The target is a leucine-rich repeat-containing domain protein from Rhabditida.

Target sequence: MYSLEYLDLRNNAIETVESVYPLGSLPCLEALYLKGNPVRKVVEYRTRLLEAFGERNWEVRLDGKAPDDRERDTVRLRLALRRAREEKEEKERKRREKIEEKIRRCY

Starting antibody Fv, numbered sequentially along each chain: VH: EVQLVESGGGLVQPGGSLRLSCAASGFTSDYYLDHWVRQAPGKGLEWVAYILEPAGEIYYADSVKGRFTISADTSKNTAYLQMNSLRAEDTAVYYCARVDLDIDDPRGFELRFAYWGQGTLVTVSS VL: DIQMTQSPSSLSASVGDRVTITCRASQSIGNYLAWYQQKPGKAPKLLIYSASTLQSGVPSRFSGSRSGTDFTLTISSLQPEDFATYYCQQEFIPRITFGQGTKVEIK

Predicted starting complex, target first:
């Protein structure tokens, strides 16, 4: 599975980006075909799905098309927001852990 | 009450430099885009640049890339536009505008400008 | 880039007239379109977002609609204070683009 480079999902009933978002974790995937699925009618589907590939999004062809410059700019912003959220959640978790450690130690 | 206040406009010769400021107050969102939008006399609106806070992601219009630098000081809740190598076609009223972001909505960005400053005039003339 | 083409570039109308302004996107942008009103010497004011949602405090004589990539701003009964220039703006990608504007003059 981790060596998969090509995945053809054409002519299925995939409706949401969320259902295929996990494909972004496949480190070698470079070609993904979704033509003939309802998800292609979601206005933001390409950039939302390309976000799932992280920094390698420029390496991925969706239905044979690499991201254009406009799509790369949009994904770049989406990734920046995702990183900012993850950093905030990590900071909050570490702060909560520090408070809990003090409570255990002192009380 | 939310407020955006631009400053730093003025008259400058071609090739000169100016630094614009956009001071924000009353905003409560943790995540936002600060935009600069300009309007040449008698012309339409032209987007110039944005900075995403707190992440620091920046984007420029092709017409200003390499000459303008957007930055921010979050401790002062202020965005800046450093304008170098100014040209006559940079003559415009410069507005700042803020877009508050909901980072929990991965589907899209609300890229509408409900909040604008009053504008600051930049005149590039010999 | 997503080009926004407004028409007409200007129009003259009488108080009480129904006024229609059109904006066409160069690609599909869903409902991600905003309309602004700008009076001389003032910053633009948001009227409508998401193609048809009226911003708080905007009179109900303003409305917006979409058909494919064509967007329409309608003023059902033009008032003297509606003398202004109107801009559309795509909300779809972070690289913001505006229409060139429509100047509405009252006869």
């Amino acid at each position: 599975m981790y060596s998969l480079e090509y995945l053809d999902l054409r002519n299925n009933a995939i409706e949401t980006v969320e259902s295929v978002y996990p494909l972004g974790s496949l480190p070698c995937l470079e070609a993904l075909y979704l033509k003939g699925n309802p998800v292609r009618k979601v206005v933001e589907y390409r950039t939302r799905l390309l976000e799932a590939f992280g920094e390698r999004n420029w390496e991925v062809r969706l239905d044979g098309k690499a991201p254009d410059d406009r799509e790369r700019d949009t994904v770049r912003l989406r990734l920046a927001l995702r990183r900012a959220r993850e950093e905030k959640e990590e900071k909050e978790r570490k702060r909560r852990e520090k408070i809990e450690e003090k409570i255990r130690r002192c009380y | 009450e939310v407020q955006l206040v631009e400053s730093g406009g003025g008259l400058v010769q071609p090739g000169g430099s100016l630094r614009l400021s956009c001071a924000a107050s009353g905003f409560t969102s943790d995540y936002y885009l600060d935009h600069w939008v300009r309007q040449a006399p008698g012309k339409g609106l032209e987007w110039v640049a944005y900075i995403l806070e707190p992440a620091g992601e920046i984007y420029y219009a092709d017409s200003v890339k390499g000459r303008f630098t957007i930055s921010a000081d979050t401790s002062k809740n202020t965005a800046y536009l450093q304008m170098n190598s100014l040209r006559a076609e940079d003559t415009a009223v410069y507005y700042c505008a803020r877009v508050d972001l909901d980072i929990d909505d991965p589907r899209g960005f609300e890229l509408r400008f409900a909040y604008w400053g009053q504008g600051t005039l930049v005149t590039v003339s010999s | 880039d997503i080009q926004m083409t407004q028409s007409p570039s200007s129009l003259s109308a009488s108080v009480g007239d129904r006024v229609t302004i059109t904006c066409r996107a160069s690609q599909s942008i869903g409902n991600y379109l905003a309309w602004y009103q700008q009076k001389p010497g003032k910053a633009p004011k948001l009227l409508i977002y998401s193609a048809s949602t009226l911003q708080s405090g905007v009179p109900s004589r303003f409305s917006g609609s979409r058909s494919g990539t064509d967007f329409t701003l309608t003023i059902s009964s033009l008032q003297p204070e509606d003398f202004a220039t109107y801009y559309c703006q795509q909300e779809f990608i972070p690289r913001i683009t505006f229409g060139q504007g429509t100047k509405v003059e009252i006869k």

All structures and outcomes here are computed predictions, not measurements, and real binding may differ.

## Serine and asparagine in separate loops

What does heavy-chain R107S + light-chain G30N do? The pair is expected to leave affinity about the same, so the starting antibody remains the incumbent, the best design so far.

Heavy-chain Arg107 rests against target Arg48, and its backbone hydrogen-bonds to target Arg78. Serine only grazes the surface. Light-chain Asn30 gives up glycine's faint contact with target Val43, and heavy-chain Leu52 leaves target Leu81. These contacts appear dispensable here.

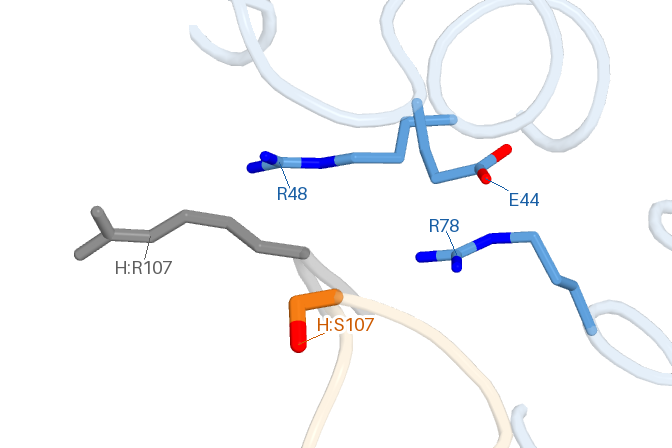
Heavy-chain R107S, with the old side chain in gray, the new one in orange and target Glu44, Arg48 and Arg78 in blue. Dashes in these pictures mark polar contacts in a single prediction; the text goes by what most predictions agree on, which may be fewer bonds.

## Glutamine at position 107

How about heavy-chain R107Q alone? Predicted affinity again hardly moves, and arginine stays.

Glutamine hydrogen-bonds to target Arg48 in place of arginine's contacts, while heavy-chain Ile58 loses its backbone hydrogen bond to target Arg76. A neutral amide is a reasonable partner for arginine, and the gain may simply offset the losses.

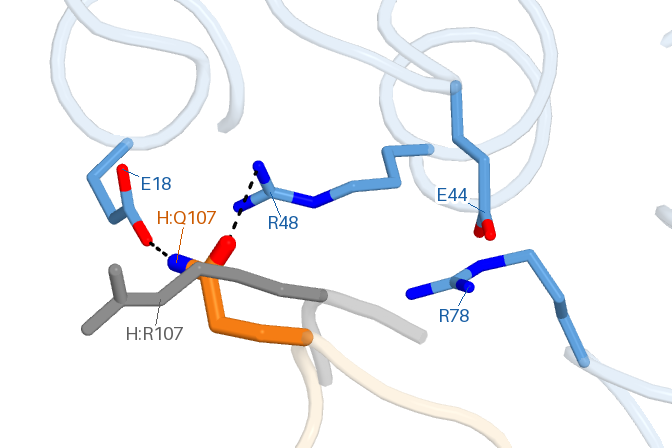
Heavy-chain R107Q among target Glu18, Glu44, Arg48 and Arg78.

## Methionine at position 106

What happens next door with heavy-chain P106M? This substitution is expected to enhance affinity greatly, and the design becomes the incumbent.

Proline's backbone hydrogen bond to target Arg78 gives way to methionine packing against target Arg85. A long, flexible, nonpolar side chain can lie along an arginine's hydrocarbon stem, which may help in this pose. Repacking elsewhere could also contribute: heavy-chain Tyr59 picks up target Leu77 as heavy-chain Leu52 releases it, and heavy-chain Phe109 reaches target Thr74.

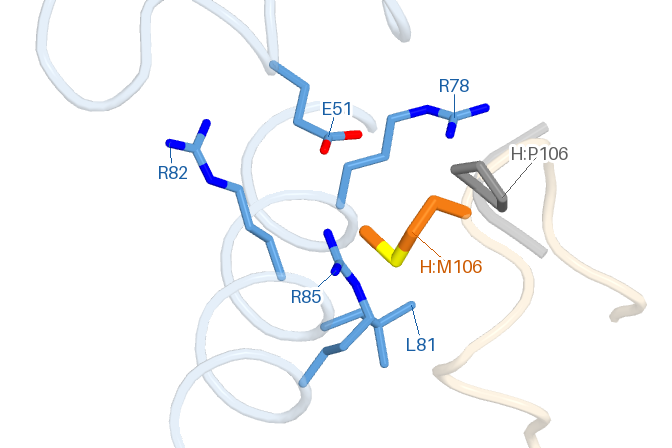
Heavy-chain P106M with target Glu51, Arg78, Leu81, Arg82 and Arg85.

## Leucine at position 103

Does swapping isomers with heavy-chain I103L matter? It is expected to reduce affinity sharply, so the incumbent keeps isoleucine.

Ile103 lies against target Ala84, Arg85 and Lys88, whereas leucine, branched farther from the backbone, misses Lys88. Heavy-chain Tyr59 also lets go of target Leu77, and light-chain Tyr32 loses a hydrogen bond to target Glu44. The altered shape seems to disturb this pose more than fresh packing elsewhere can repay.

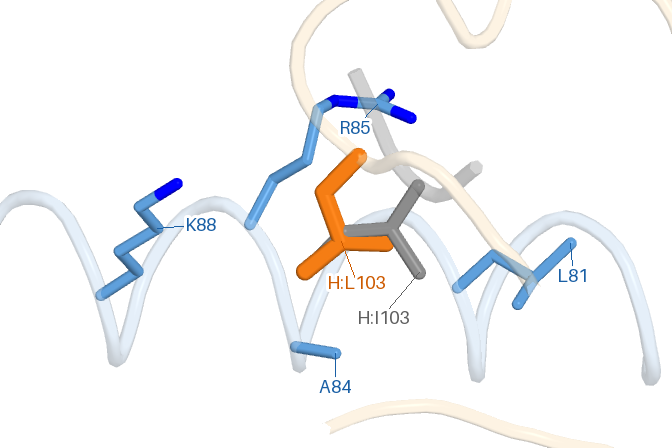
Heavy-chain I103L beside target Leu81, Ala84, Arg85 and Lys88.

## Glutamine and methionine across the chains

How does heavy-chain D104Q + light-chain S28M fare? Expected affinity is greatly reduced, and neither substitution is kept.

Heavy-chain Asp104 forms a salt bridge with target Lys88, while light-chain Ser28 merely brushes target Val43. The new design cannot be placed reliably on the target. Removing the negative charge is a plausible cause, but its effect cannot be separated from that of the bulkier methionine.

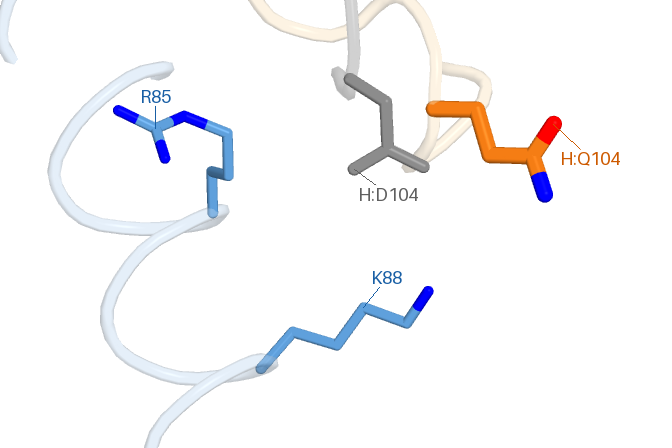
Heavy-chain D104Q with target Arg85 and Lys88.

## Glutamate at position 107

What if the charge is reversed with heavy-chain R107E? The reversal is expected to reduce affinity severely and is discarded.

The incumbent's Arg107 hydrogen-bonds through its backbone to target Arg78. With glutamate, no dependable binding arrangement emerges. Serine and glutamine are tolerated in the starting antibody, so gaining an acid may matter more than losing a base. The nearby target surface carries both charges, however, leaving repulsion an uncertain explanation.

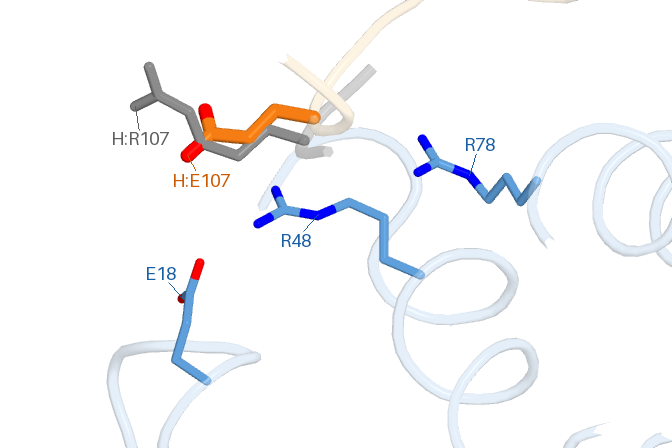
Heavy-chain R107E with target Glu18, Arg48 and Arg78.

## Serine at light-chain position 30

What follows from light-chain G30S? A large reduction in affinity is expected, so glycine stays.

Gly30 only skims target Val43, yet with serine the antibody's placement becomes uncertain. Glycine can permit unusual loop shapes, but the earlier paired design accepts the larger asparagine here. The contacts do not explain this result.

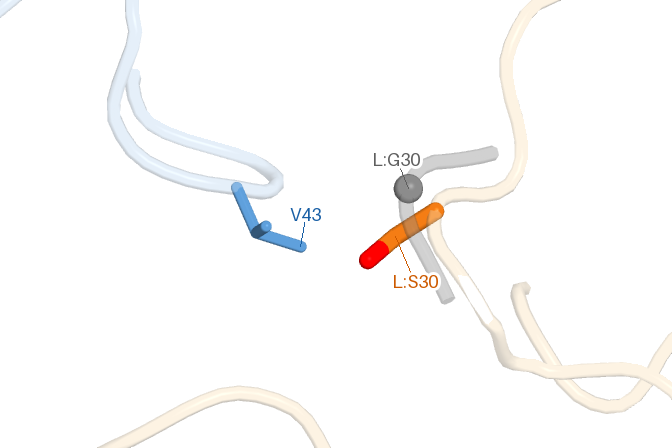
Light-chain G30S with target Val43.

## Tyrosine at position 109

What does an added hydroxyl do in heavy-chain F109Y? It is expected to reduce affinity substantially, and the incumbent stands.

Phe109 nestles among target Thr74, Leu77, Arg78 and Leu81 on one face of a helix. Tyrosine retains most of this but loses Thr74, and light-chain Tyr32 loses its hydrogen bond to target Glu44. Burying a hydroxyl without a partner is costly, which may be the trouble on this largely nonpolar patch.

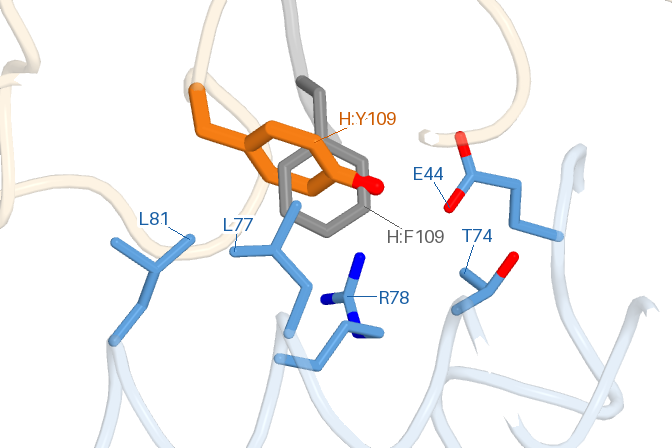
Heavy-chain F109Y among target Glu44, Thr74, Leu77, Arg78 and Leu81.

## Tyrosine at position 52

How does the interface respond to heavy-chain L52Y? The aromatic replacement is expected to reduce affinity, so leucine is retained.

Tyrosine keeps leucine's contact with target Leu81 and adds target Ala80. Meanwhile, heavy-chain Tyr59 loses its packing against target Arg76 and Leu77, along with a hydrogen bond to the latter's backbone. The larger ring may gain its own contact at a neighbor's expense.

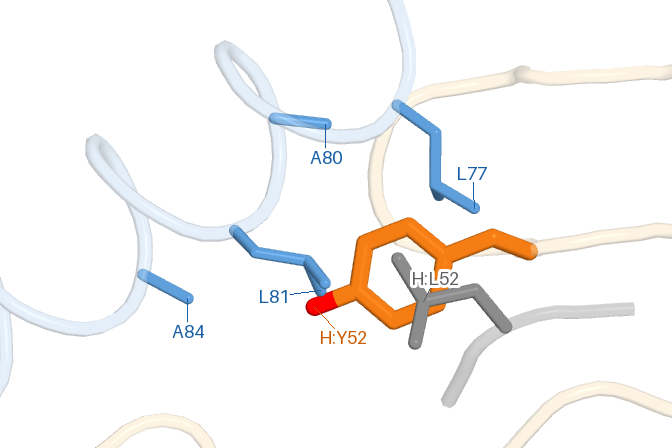
Heavy-chain L52Y beside target Leu77, Ala80, Leu81 and Ala84.

## One proline in, another out

What comes of heavy-chain D100P + light-chain P94M? Together they are expected to enhance affinity, and both join heavy-chain Met106 in the incumbent.

Light-chain Pro94 sits against target Thr74 and Leu77. Methionine keeps Leu77 and engages target Asp73 through packing and a backbone hydrogen bond. Heavy-chain position 100 has no consistent target contact before or after, though proline could stiffen its loop, CDR-H3.

The pose also shifts. In the heavy chain, Tyr31 moves from target Ala84 to Leu81, Tyr50 hydrogen-bonds to target Arg76, and Asp30 forms a salt bridge with target Lys88. Either substitution, or both, could be responsible.

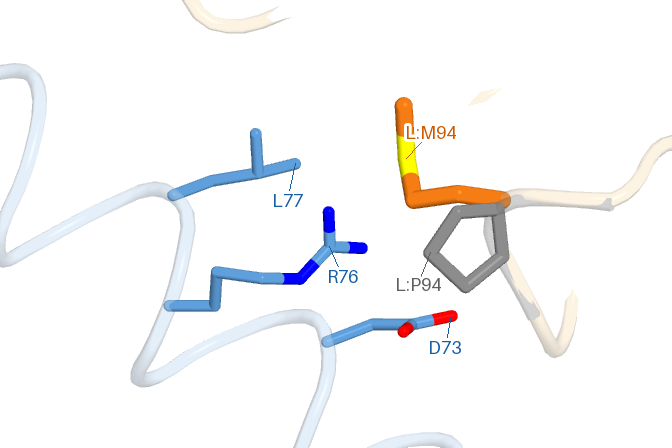
Light-chain P94M near target Asp73, Arg76 and Leu77, with the old binder laid onto the new pose.

## Proline at position 106

What does the reversion heavy-chain M106P do now? It is expected to enhance affinity, and proline returns to the incumbent.

In the shifted pose, Met106 leans on target Arg48 instead of Arg85, and proline does the same. Heavy-chain Leu52 regains target Leu77, although the heavy-chain Asp30 salt bridge and backbone hydrogen bonds to target Arg78 and Glu44 disappear. Perhaps methionine's reach is no longer useful and proline's rigidity counts for more.

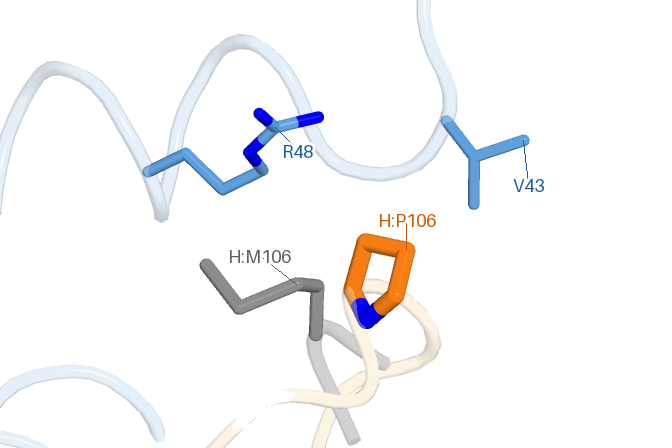
Heavy-chain M106P near target Val43 and Arg48.

## Isoleucine at position 31

Where does heavy-chain Y31I lead? This design is expected to reduce affinity and is set aside.

Both side chains touch target Leu81, and light-chain Ile93 even gains contact with target Arg70, so the contacts offer no clear cause. One possibility is that this position, close to target Arg85, prefers a side chain with a polar tip.

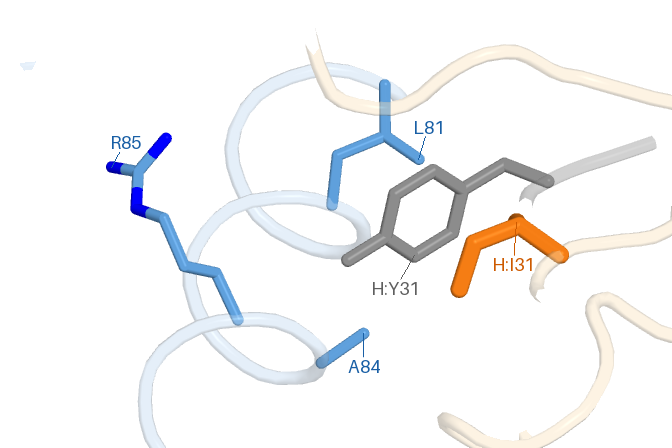
Heavy-chain Y31I beside target Leu81, Ala84 and Arg85.

## Leucine at position 109

What happens when heavy-chain F109L removes the ring? Affinity is expected to hold roughly steady, and the incumbent keeps phenylalanine.

Phe109 now covers target Leu77, Arg78 and Leu81, while leucine settles against target Thr74 and Leu77. Alongside the tyrosine result, this suggests that nonpolar character matters more than aromaticity, although the two substitutions are made in different poses.

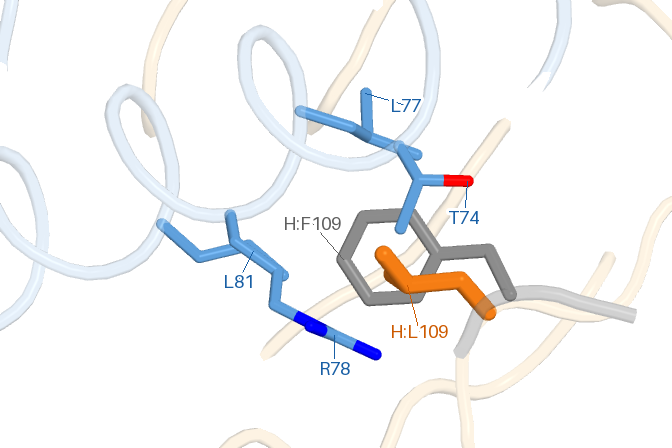
Heavy-chain F109L among target Thr74, Leu77, Arg78 and Leu81.

## Glutamate at 31 with leucine at 103

What is the effect of heavy-chain Y31E + I103L? The combination is expected to enhance affinity and becomes the incumbent.

Glu31 preserves tyrosine's contact with target Leu81 and adds a salt bridge to target Arg85. Leu103 keeps isoleucine's contacts with target Leu81 and Arg85 and extends to Arg78 and Arg82. An acid for the charged tip and a nonpolar group for the stems make chemical sense on this arginine-rich helix.

In the earlier pose, I103L alone is strongly disfavored. The new pose, the accompanying glutamate or both may account for the difference, so neither substitution earns sole credit.

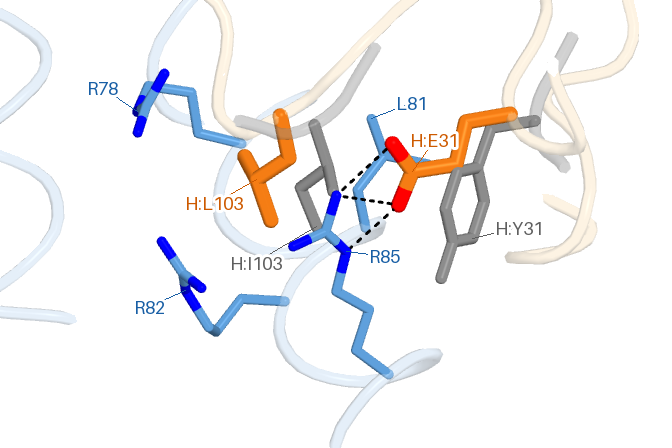
Heavy-chain Y31E + I103L with target Arg78, Leu81, Arg82 and Arg85.

## Aspartate at 50 with glycine at 107

How does heavy-chain Y50D + R107G compare? No appreciable change in affinity is expected, and the pair is not carried forward.

Asp50 has no lasting contact to replace tyrosine's hydrogen bond to target Arg76, and heavy-chain Glu57 loses its salt bridge to that same residue. Gly107 only grazes target Val43, where arginine packs. These interactions seem to contribute little, unless the substitutions offset each other.

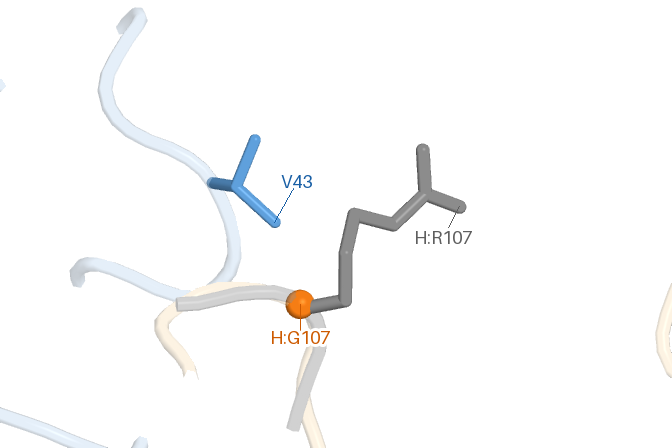
Heavy-chain R107G near target Val43.

## What this target wants

The best design overall carries heavy-chain Y31E + D100P + I103L and light-chain P94M. It is expected to enhance affinity greatly over the starting antibody, and its interface is predicted with confidence.

Its sequence: VH: EVQLVESGGGLVQPGGSLRLSCAASGFTSDEYLDHWVRQAPGKGLEWVAYILEPAGEIYYADSVKGRFTISADTSKNTAYLQMNSLRAEDTAVYYCARVPLDLDDPRGFELRFAYWGQGTLVTVSS VL: DIQMTQSPSSLSASVGDRVTITCRASQSIGNYLAWYQQKPGKAPKLLIYSASTLQSGVPSRFSGSRSGTDFTLTISSLQPEDFATYYCQQEFIMRITFGQGTKVEIK

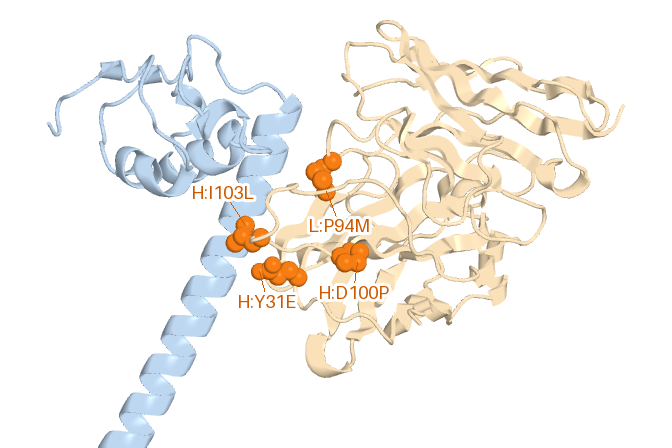
The whole final complex, with the target in pale blue, the binder in pale orange and side chains that differ from the start as orange spheres.

The predictions favor nonpolar cover for the target helix around Leu77 and Leu81, supplied by heavy-chain Leu52, Leu101, Leu103 and Phe109 and by light-chain Met94, which also engages target Asp73. Beside that core they favor acids, with heavy-chain Glu31, Asp102 and Asp104 all pairing with target Arg85. At the edges, light-chain Tyr32 and Phe92 lie against target Arg70, and heavy-chain Pro106 meets target Arg48. The polar contacts to target Arg76 look more negotiable, and heavy-chain position 107 accepts several neutral residues.

In the backgrounds tried, the predictions disfavor tyrosine at heavy-chain 52 or 109, isoleucine at heavy-chain 31, glutamate at heavy-chain 107, serine at light-chain 30, and heavy-chain D104Q + light-chain S28M. Preferences at heavy-chain 103 and 106 appear to depend on the surrounding design, so both deserve another look whenever the pose shifts.